Scientist: The target is H/ACA ribonucleoprotein complex subunit 2 from seed plants: MGSDSEVEKSHQKEKEKKKMQALAPIAKPLAGKKLCKRTLKLVRRAAEHKCLKRGVKEVVKSIRRGQKGVCVIAGNISPIDVITHVPILCEEAEIPYVYVPSKEDLANAGATKRPTCCVLVMTKPAKGELSPEELEKLKSDYDQVKTEVSELASTLF

The starting binder is: GEEEIDRKIEEIREYAKEMYDIVGALPSRREKILKIAEMYIELLRKMRKVRELAGPPSKKIASLRELGKASKKELVRRIKAANQ

Predicted starting complex, target first:
């Protein structure tokens, strides 16, 4: 009688290996497991408070207009012109950015059915205001991720 | 110091020259575009590190910014040519 826990662990390891094998070579810096969880939690909270831009067009437009934030990019994206444009723009604008392995995870965190290859996380919504408590929670998650992303980037290059 | 900054600037110029040779030798459009993007991102990171070491703006830093603009323009030109 085999252990269902052992089978589930083996299945999870194979799923993770396939995600890493699907990553584009340009997907650097890549969030490790812990940072990825924190990053996706941040994306989810930003989406709940309308502090999230989704998709290449809106992210690029926002950054070119001077919007600051943390950019999260899916590392398993196929359209080559799409996945090269965003990290170059982020480097030029000095926007911290990080890759997560799966566009599906990113879309789920962003609370959208649409395929989502990148998002920009902000701490100020386009309309309305957050309560002080909502802002503090969002800002705390945001600052933690921003710091970890910046540290990760500095160690990779 | 000043000598370290000068050395890093020269490394950046050599990197920019080599970037075009490497891209030109790659066999496919996808490989060219990916390599162009990777190398240009690394170029931008190298320039930022030099700006951080140098501190205040200078003619040397301004000339690096112009190199970055020229490198981007040439890379975009090569991407367009590869798409034809």

Colleague: All structures and binding effects here are computed predictions, plausible but unmeasured.

Scientist: How does E38D/L44Q affect the bound state?

Colleague: It is predicted to be destabilised. On the binder's second helix, L44 rests against target E91, while E38 grazes target P25 and I26. Polar glutamine may suit that packing less well, but the mutant has no reliable pose to show it.

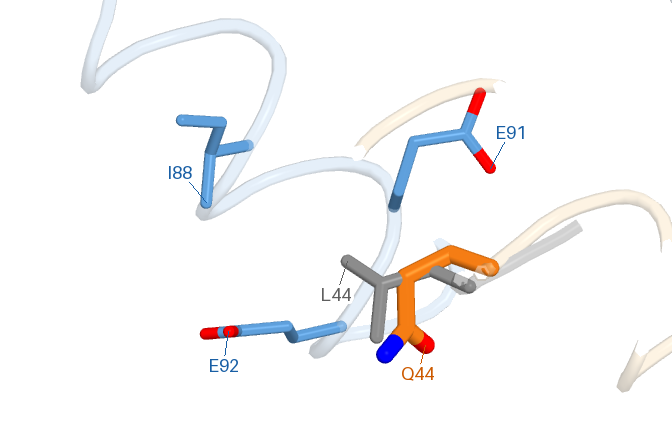
L44Q near target I88, E91 and E92, with the old side chain gray, the new orange and target residues blue. Throughout, dashed lines are the polar contacts of just the one model drawn; the text counts only contacts that most of the models share.

Scientist: Does R48H/K49L outperform the reference, still our starting design?

Colleague: No, it is predicted to underperform badly. Binder R48 forms a salt bridge with target E91, and binder K49 hydrogen-bonds to target F157's backbone. Histidine is shorter and mostly neutral, and leucine's side chain cannot hydrogen-bond, so both links may go, though the pose is uncertain.

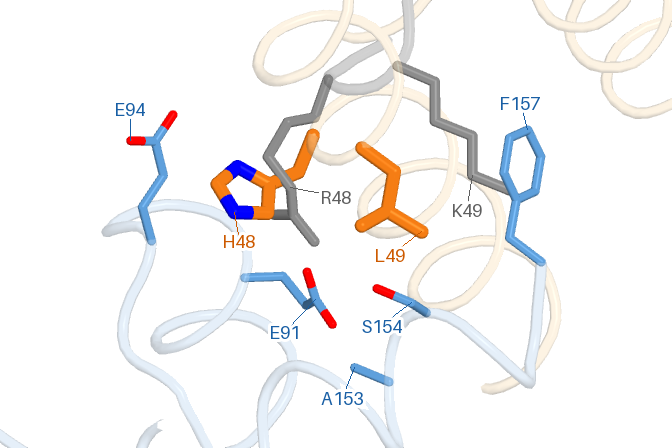
R48H/K49L near target E91, E94 and F157.

Scientist: Is the binder worse after I36F/A62D?

Colleague: No, predicted binding is far better, and this becomes the reference. In the second helix, binder I36 has no steady target contact, whereas phenylalanine reaches target I88, plausibly adding hydrophobic packing. Position 62, in the third helix, makes no lasting contact either way. The substitutions arrive together, so neither earns sole credit.

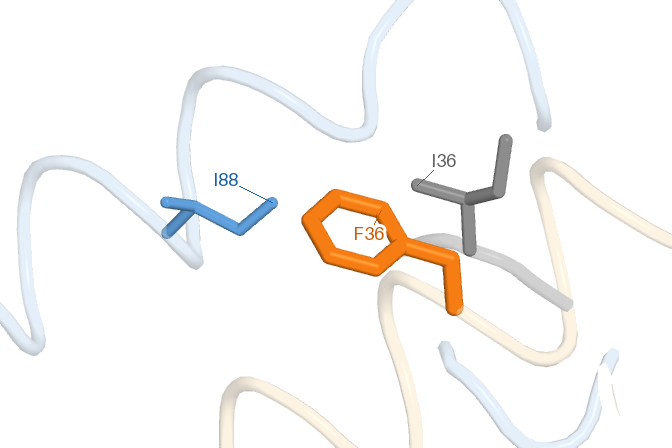
I36F beside target I88.

Scientist: Is P56L/D62A a gain, a loss or neutral?

Colleague: A large predicted loss. Neither binder position holds the target before or after, yet binder R30 loses its packing against target P79 and D81. Replacing the rigid loop proline might loosen the fold, or D62 might matter indirectly; the contacts don't settle it.

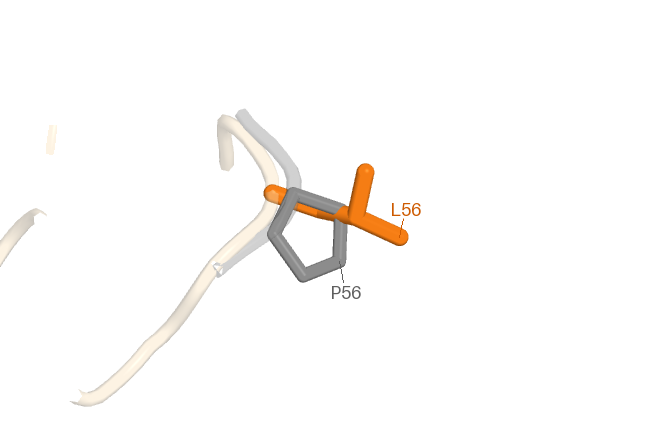
P56L, with the old binder overlaid on the new pose and no target residue close enough to draw.

Scientist: Does R51Q/K72I improve binding over the reference?

Colleague: No, predicted binding declines sharply. Binder R51 pairs with target E94, and K72, from the binder's third helix, with target E92. Neither uncharged replacement keeps its contact, suggesting that this acidic patch wants positive partners.

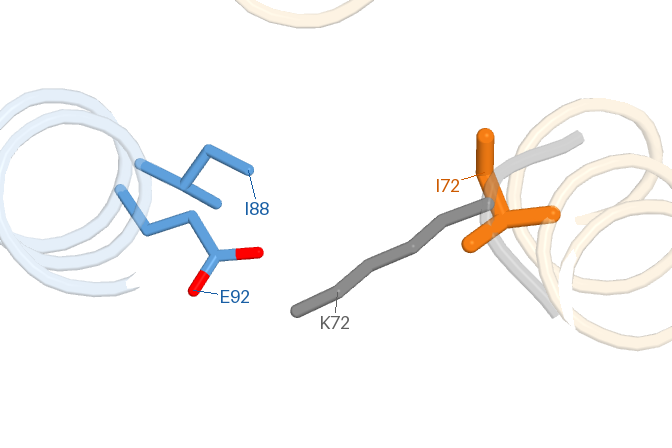
K72I near target I88 and E92.

Scientist: Is it true that E38L/I41Y binds more poorly?

Colleague: Yes, much more poorly in the prediction. Binder E38 only brushes the target, but I41 nestles among target I26, P87, I88 and E91. Tyrosine may fit badly there, although no dependable pose emerges.

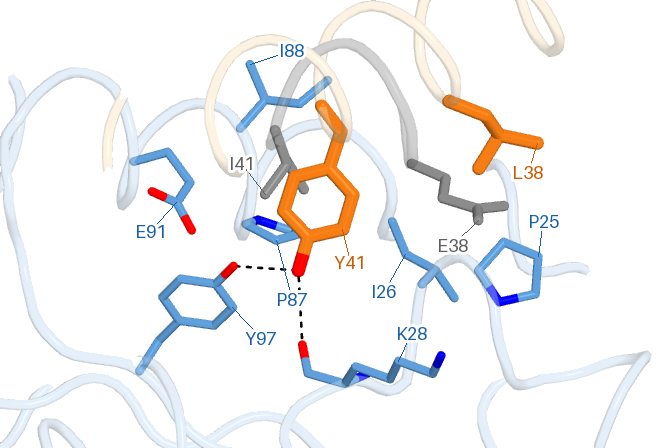
E38L/I41Y near target P25, I26, P87, I88 and E91.

Scientist: What does Y40P/R48A do to the bound state?

Colleague: It is predicted to be greatly destabilised, with no clear pose. Binder Y40 lies against target I88, and binder R48 holds target E91 by both charge and a backbone hydrogen bond. Alanine can do neither, and proline probably disrupts the main binding helix.

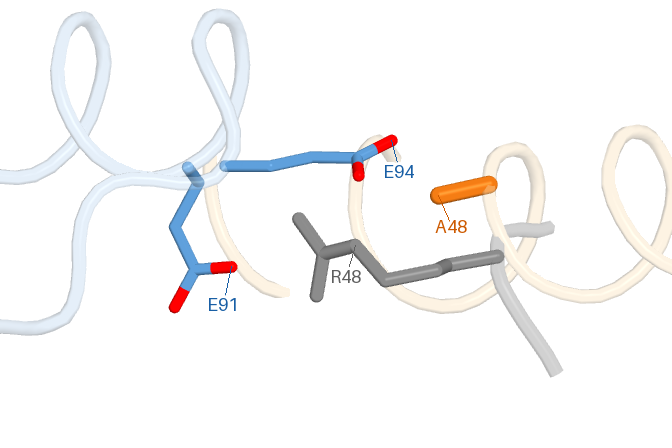
R48A near target E91 and E94, with the mutant overlaid on the earlier pose.

Scientist: Does F36W/I41W outperform the reference?

Colleague: No, it falls far short in the prediction, and docks differently. Binder W36 spreads beyond target I88 to P87 and E91, taking over partners of binder I41, while W41 moves to target K28, P29 and A153. The bulky rings seem incompatible with the earlier fit, despite their new contacts.

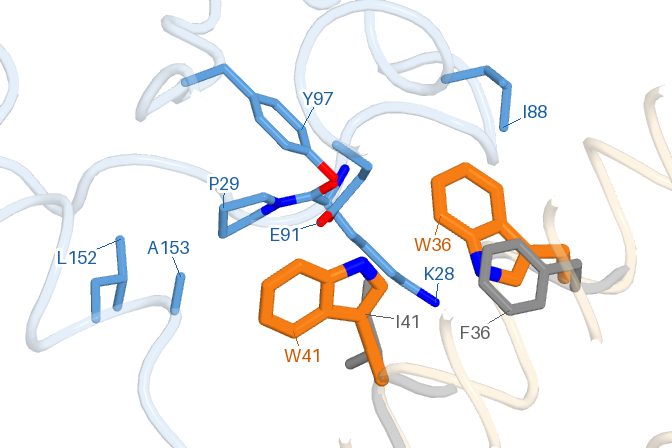
F36W/I41W near target K28, P29, I88, E91 and A153, with the old binder overlaid on the new pose.

Scientist: Is the binder worse after R45Q/R51W?

Colleague: Yes, predicted binding is far worse. Binder R45 lies against target F157 and pairs with target E91, while binder R51 pairs with target E94. Removing both charges probably costs those salt bridges, though the mutant's placement is unresolved.

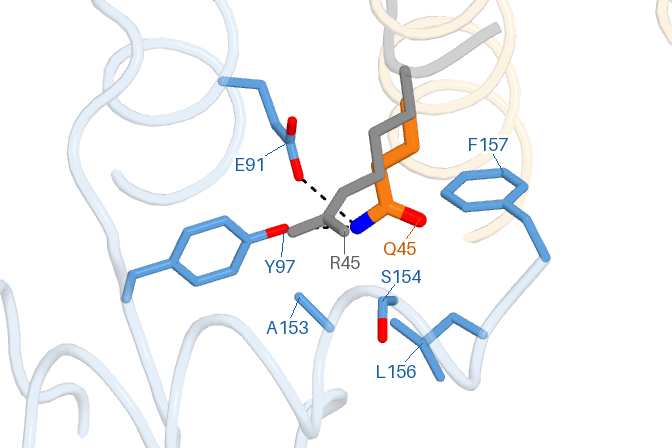
R45Q near target E91, Y97 and F157.

Scientist: Gain, loss or neutral for I33A/R48E?

Colleague: A large predicted loss. Binder position 33 touches the target only lightly either way, but E48 puts a negative charge beside target E94, replacing arginine's attraction to target E91 with likely repulsion. The pose shifts, and binder R30 loses its salt bridge to target D81.

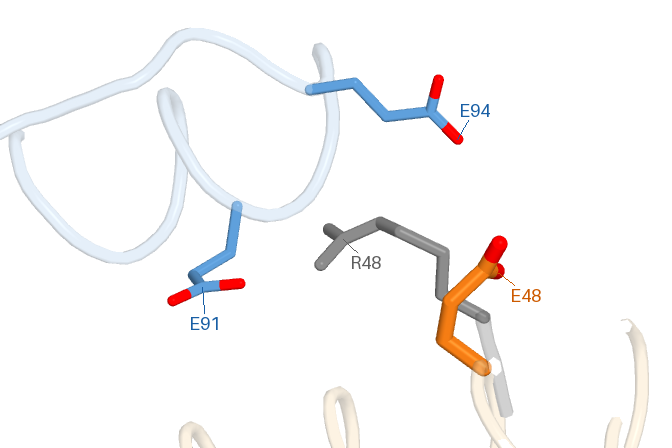
R48E near target E91 and E94.

Scientist: Does I41Y/R51A improve binding?

Colleague: No, predicted binding drops steeply, again without a trustworthy pose. Alanine cannot replace binder R51's salt bridge to target E94. Both mutants carrying I41Y fare badly, hinting that tyrosine misfits around target P87 and I88, though neither isolates it.

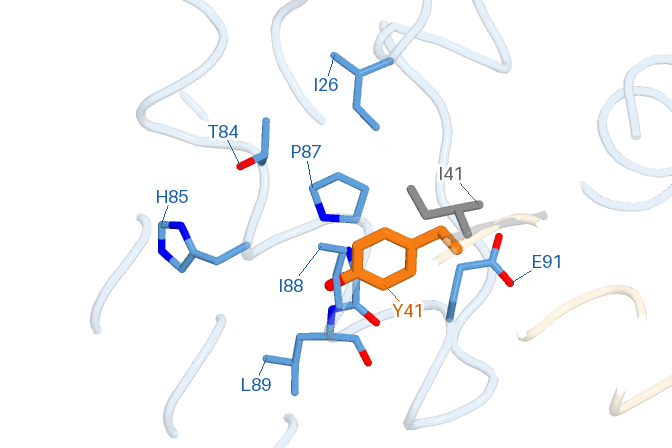
I41Y near target I26, P87, I88 and E91, with the mutant overlaid on the earlier pose.

Scientist: Would you expect I33Y/I41M to bind more poorly?

Colleague: Yes, by a wide predicted margin. Binder Y33 gains hydrogen bonds to target T84 and the backbone of D81, which isoleucine only grazes. However, binder M41 keeps only target P87 and I88, dropping I26 and E91, and binder R30 and R45 also lose packing. The new bonds apparently don't compensate.

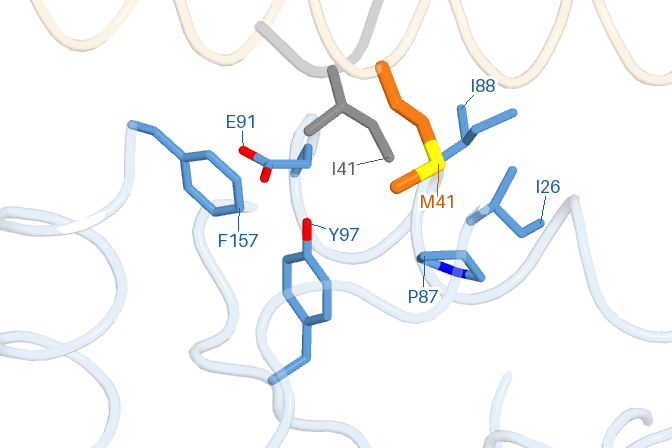
I41M near target I26, P87, I88 and E91.

Scientist: How does R29K/M47V affect the bound state?

Colleague: It is predicted to be stabilised, and this becomes the reference, retaining I36F/A62D. Both positions lie in the binder's second helix, without steady target contact before or after. Binder Y40 gains a hydrogen bond to target E92, so the benefit may be indirect, but the contacts don't reveal how.

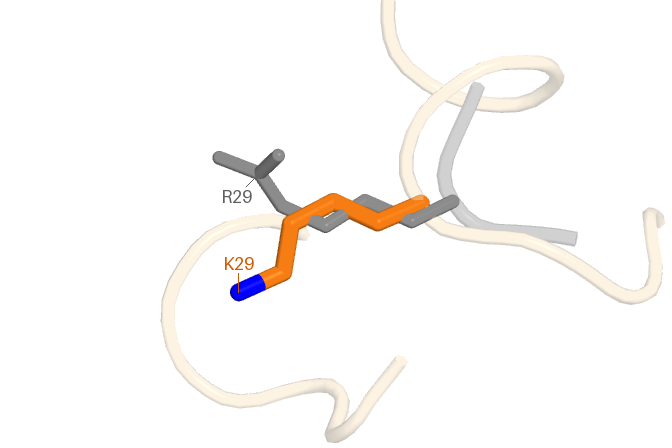
R29K, with no target residue close enough to draw.

Scientist: Does R30Y/R51L outperform this reference?

Colleague: No, it is predicted to do far worse. Binder R30 and R51 form salt bridges at opposite ends of the interface, with target D81 and E94. Tyrosine merely skims target I80, leucine makes no steady contact, and binder L34 loses target D81. Both ends probably need their charge.

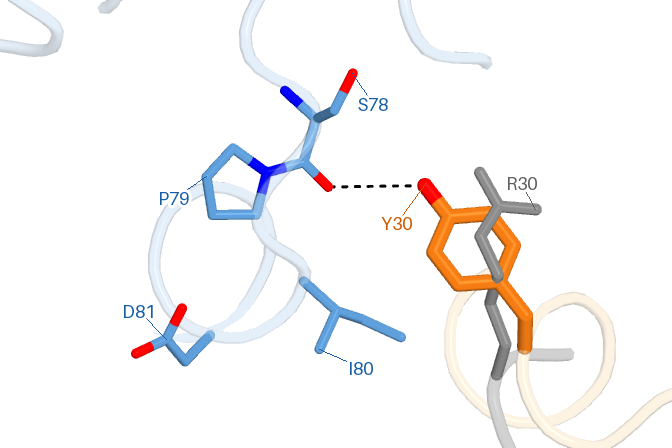
R30Y near target I80 and D81.

Scientist: Is the binder worse after F36V/L44Y?

Colleague: Yes, far worse in the prediction. Valine loses binder F36's light touch on target I88, while Y44 reaches target E92 as well as E91. Contacts appear nearby, including a salt bridge from binder R65 to target E94, but binder R30 and L34 release target D81. Gains at one end may come at the other's expense.

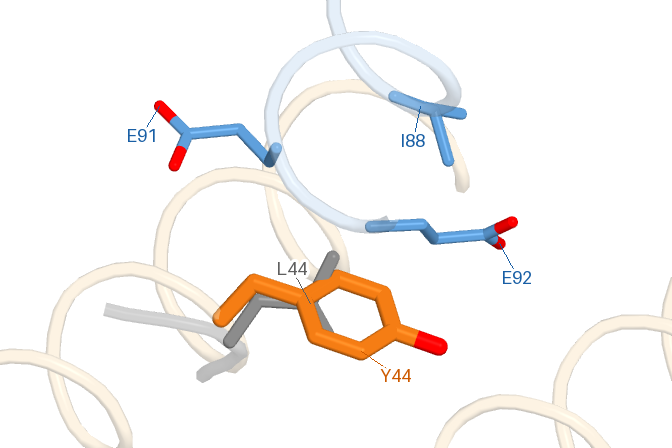
L44Y near target I88, E91 and E92.

Scientist: How would you label R48H/K49E?

Colleague: A large predicted loss. Binder R48 now bridges both target E91 and E94, whereas histidine just brushes E94. Binder E49 loses lysine's hydrogen bond to target F157's backbone, and binder I41 loses F157 while E42 picks it up. A less positive binder plausibly suits this acidic region poorly.

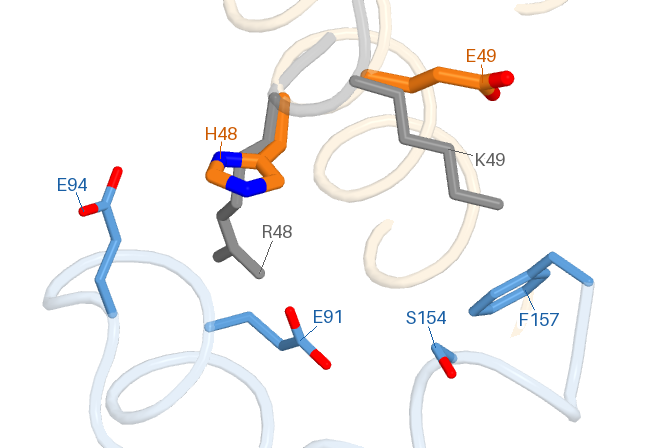
R48H/K49E near target E91, E94 and F157.

Scientist: Does I33F/R48K improve binding?

Colleague: No, predicted binding declines greatly. Binder K48 keeps the charge but holds neither target E91 nor E94, suggesting that arginine's reach and forked hydrogen-bonding tip matter. Binder F33 also loses isoleucine's packing on target D81, as does neighbouring L34, so the blame may be shared.

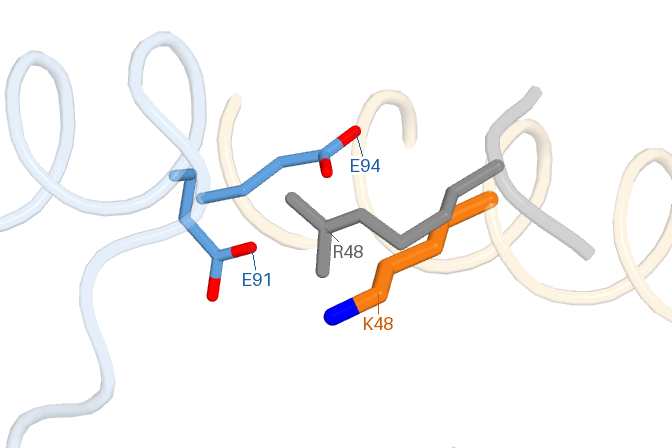
R48K near target E91 and E94.

Scientist: Is it true that E38Q/R48H binds more poorly?

Colleague: Yes, far more poorly in the prediction. Binder Q38 grazes target P25 and I26 just as glutamate does, while H48 gives up the salt bridges to target E91 and E94 and the backbone hydrogen bond. That points to losing arginine as the likelier cause.

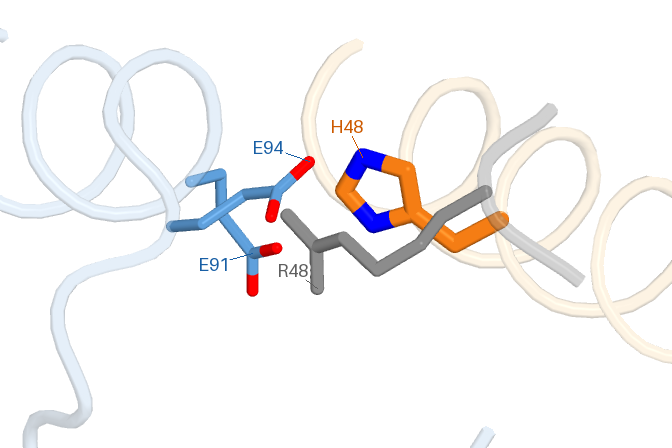
R48H near target E91 and E94.

Scientist: Which design is best overall?

Colleague: The one carrying R29K/I36F/M47V/A62D, predicted to bind far better than the start, with a confidently modelled interface: GEEEIDRKIEEIREYAKEMYDIVGALPSKREKILKFAEMYIELLRKVRKVRELAGPPSKKIDSLRELGKASKKELVRRIKAANQ

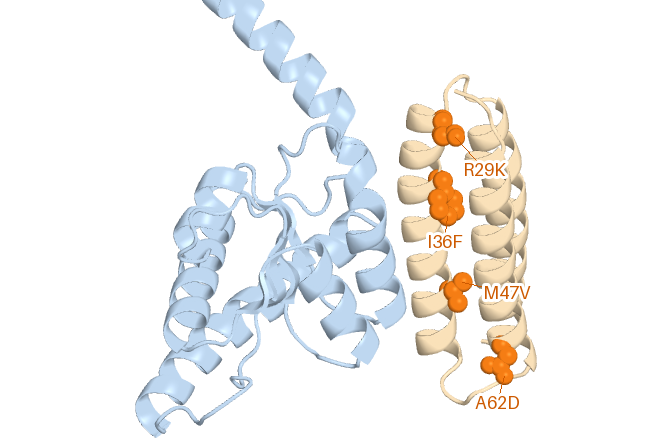
The final complex, target pale blue and binder pale orange, with side chains changed from the start as orange spheres.

Scientist: What does this target want from a binder?

Colleague: The predictions favor a helix with a hydrophobic middle and positive charges towards both ends. In the middle, binder A37 and I41 cover target I26, T84, P87 and I88, while binder Y40 packs against target I88 and hydrogen-bonds to E92. Binder L44 rests on target E91, and phenylalanine at binder position 36 may help.

At one end, binder R30 pairs with target D81, supported by packing from binder I33 and L34. At the other, binder R45, R48 and R51 engage target E91 and E94, binder K72 pairs with target E92, and binder K49 holds target F157's backbone.

Since substitutions come in pairs, individual preferences remain inferences. Still, the predictions favor keeping arginine at binder position 48, even over lysine, and isoleucine at 41, over aromatics or methionine. They argue against proline within the binding helix, neutralising or reversing the salt-bridging charges, and trading established contacts for new ones.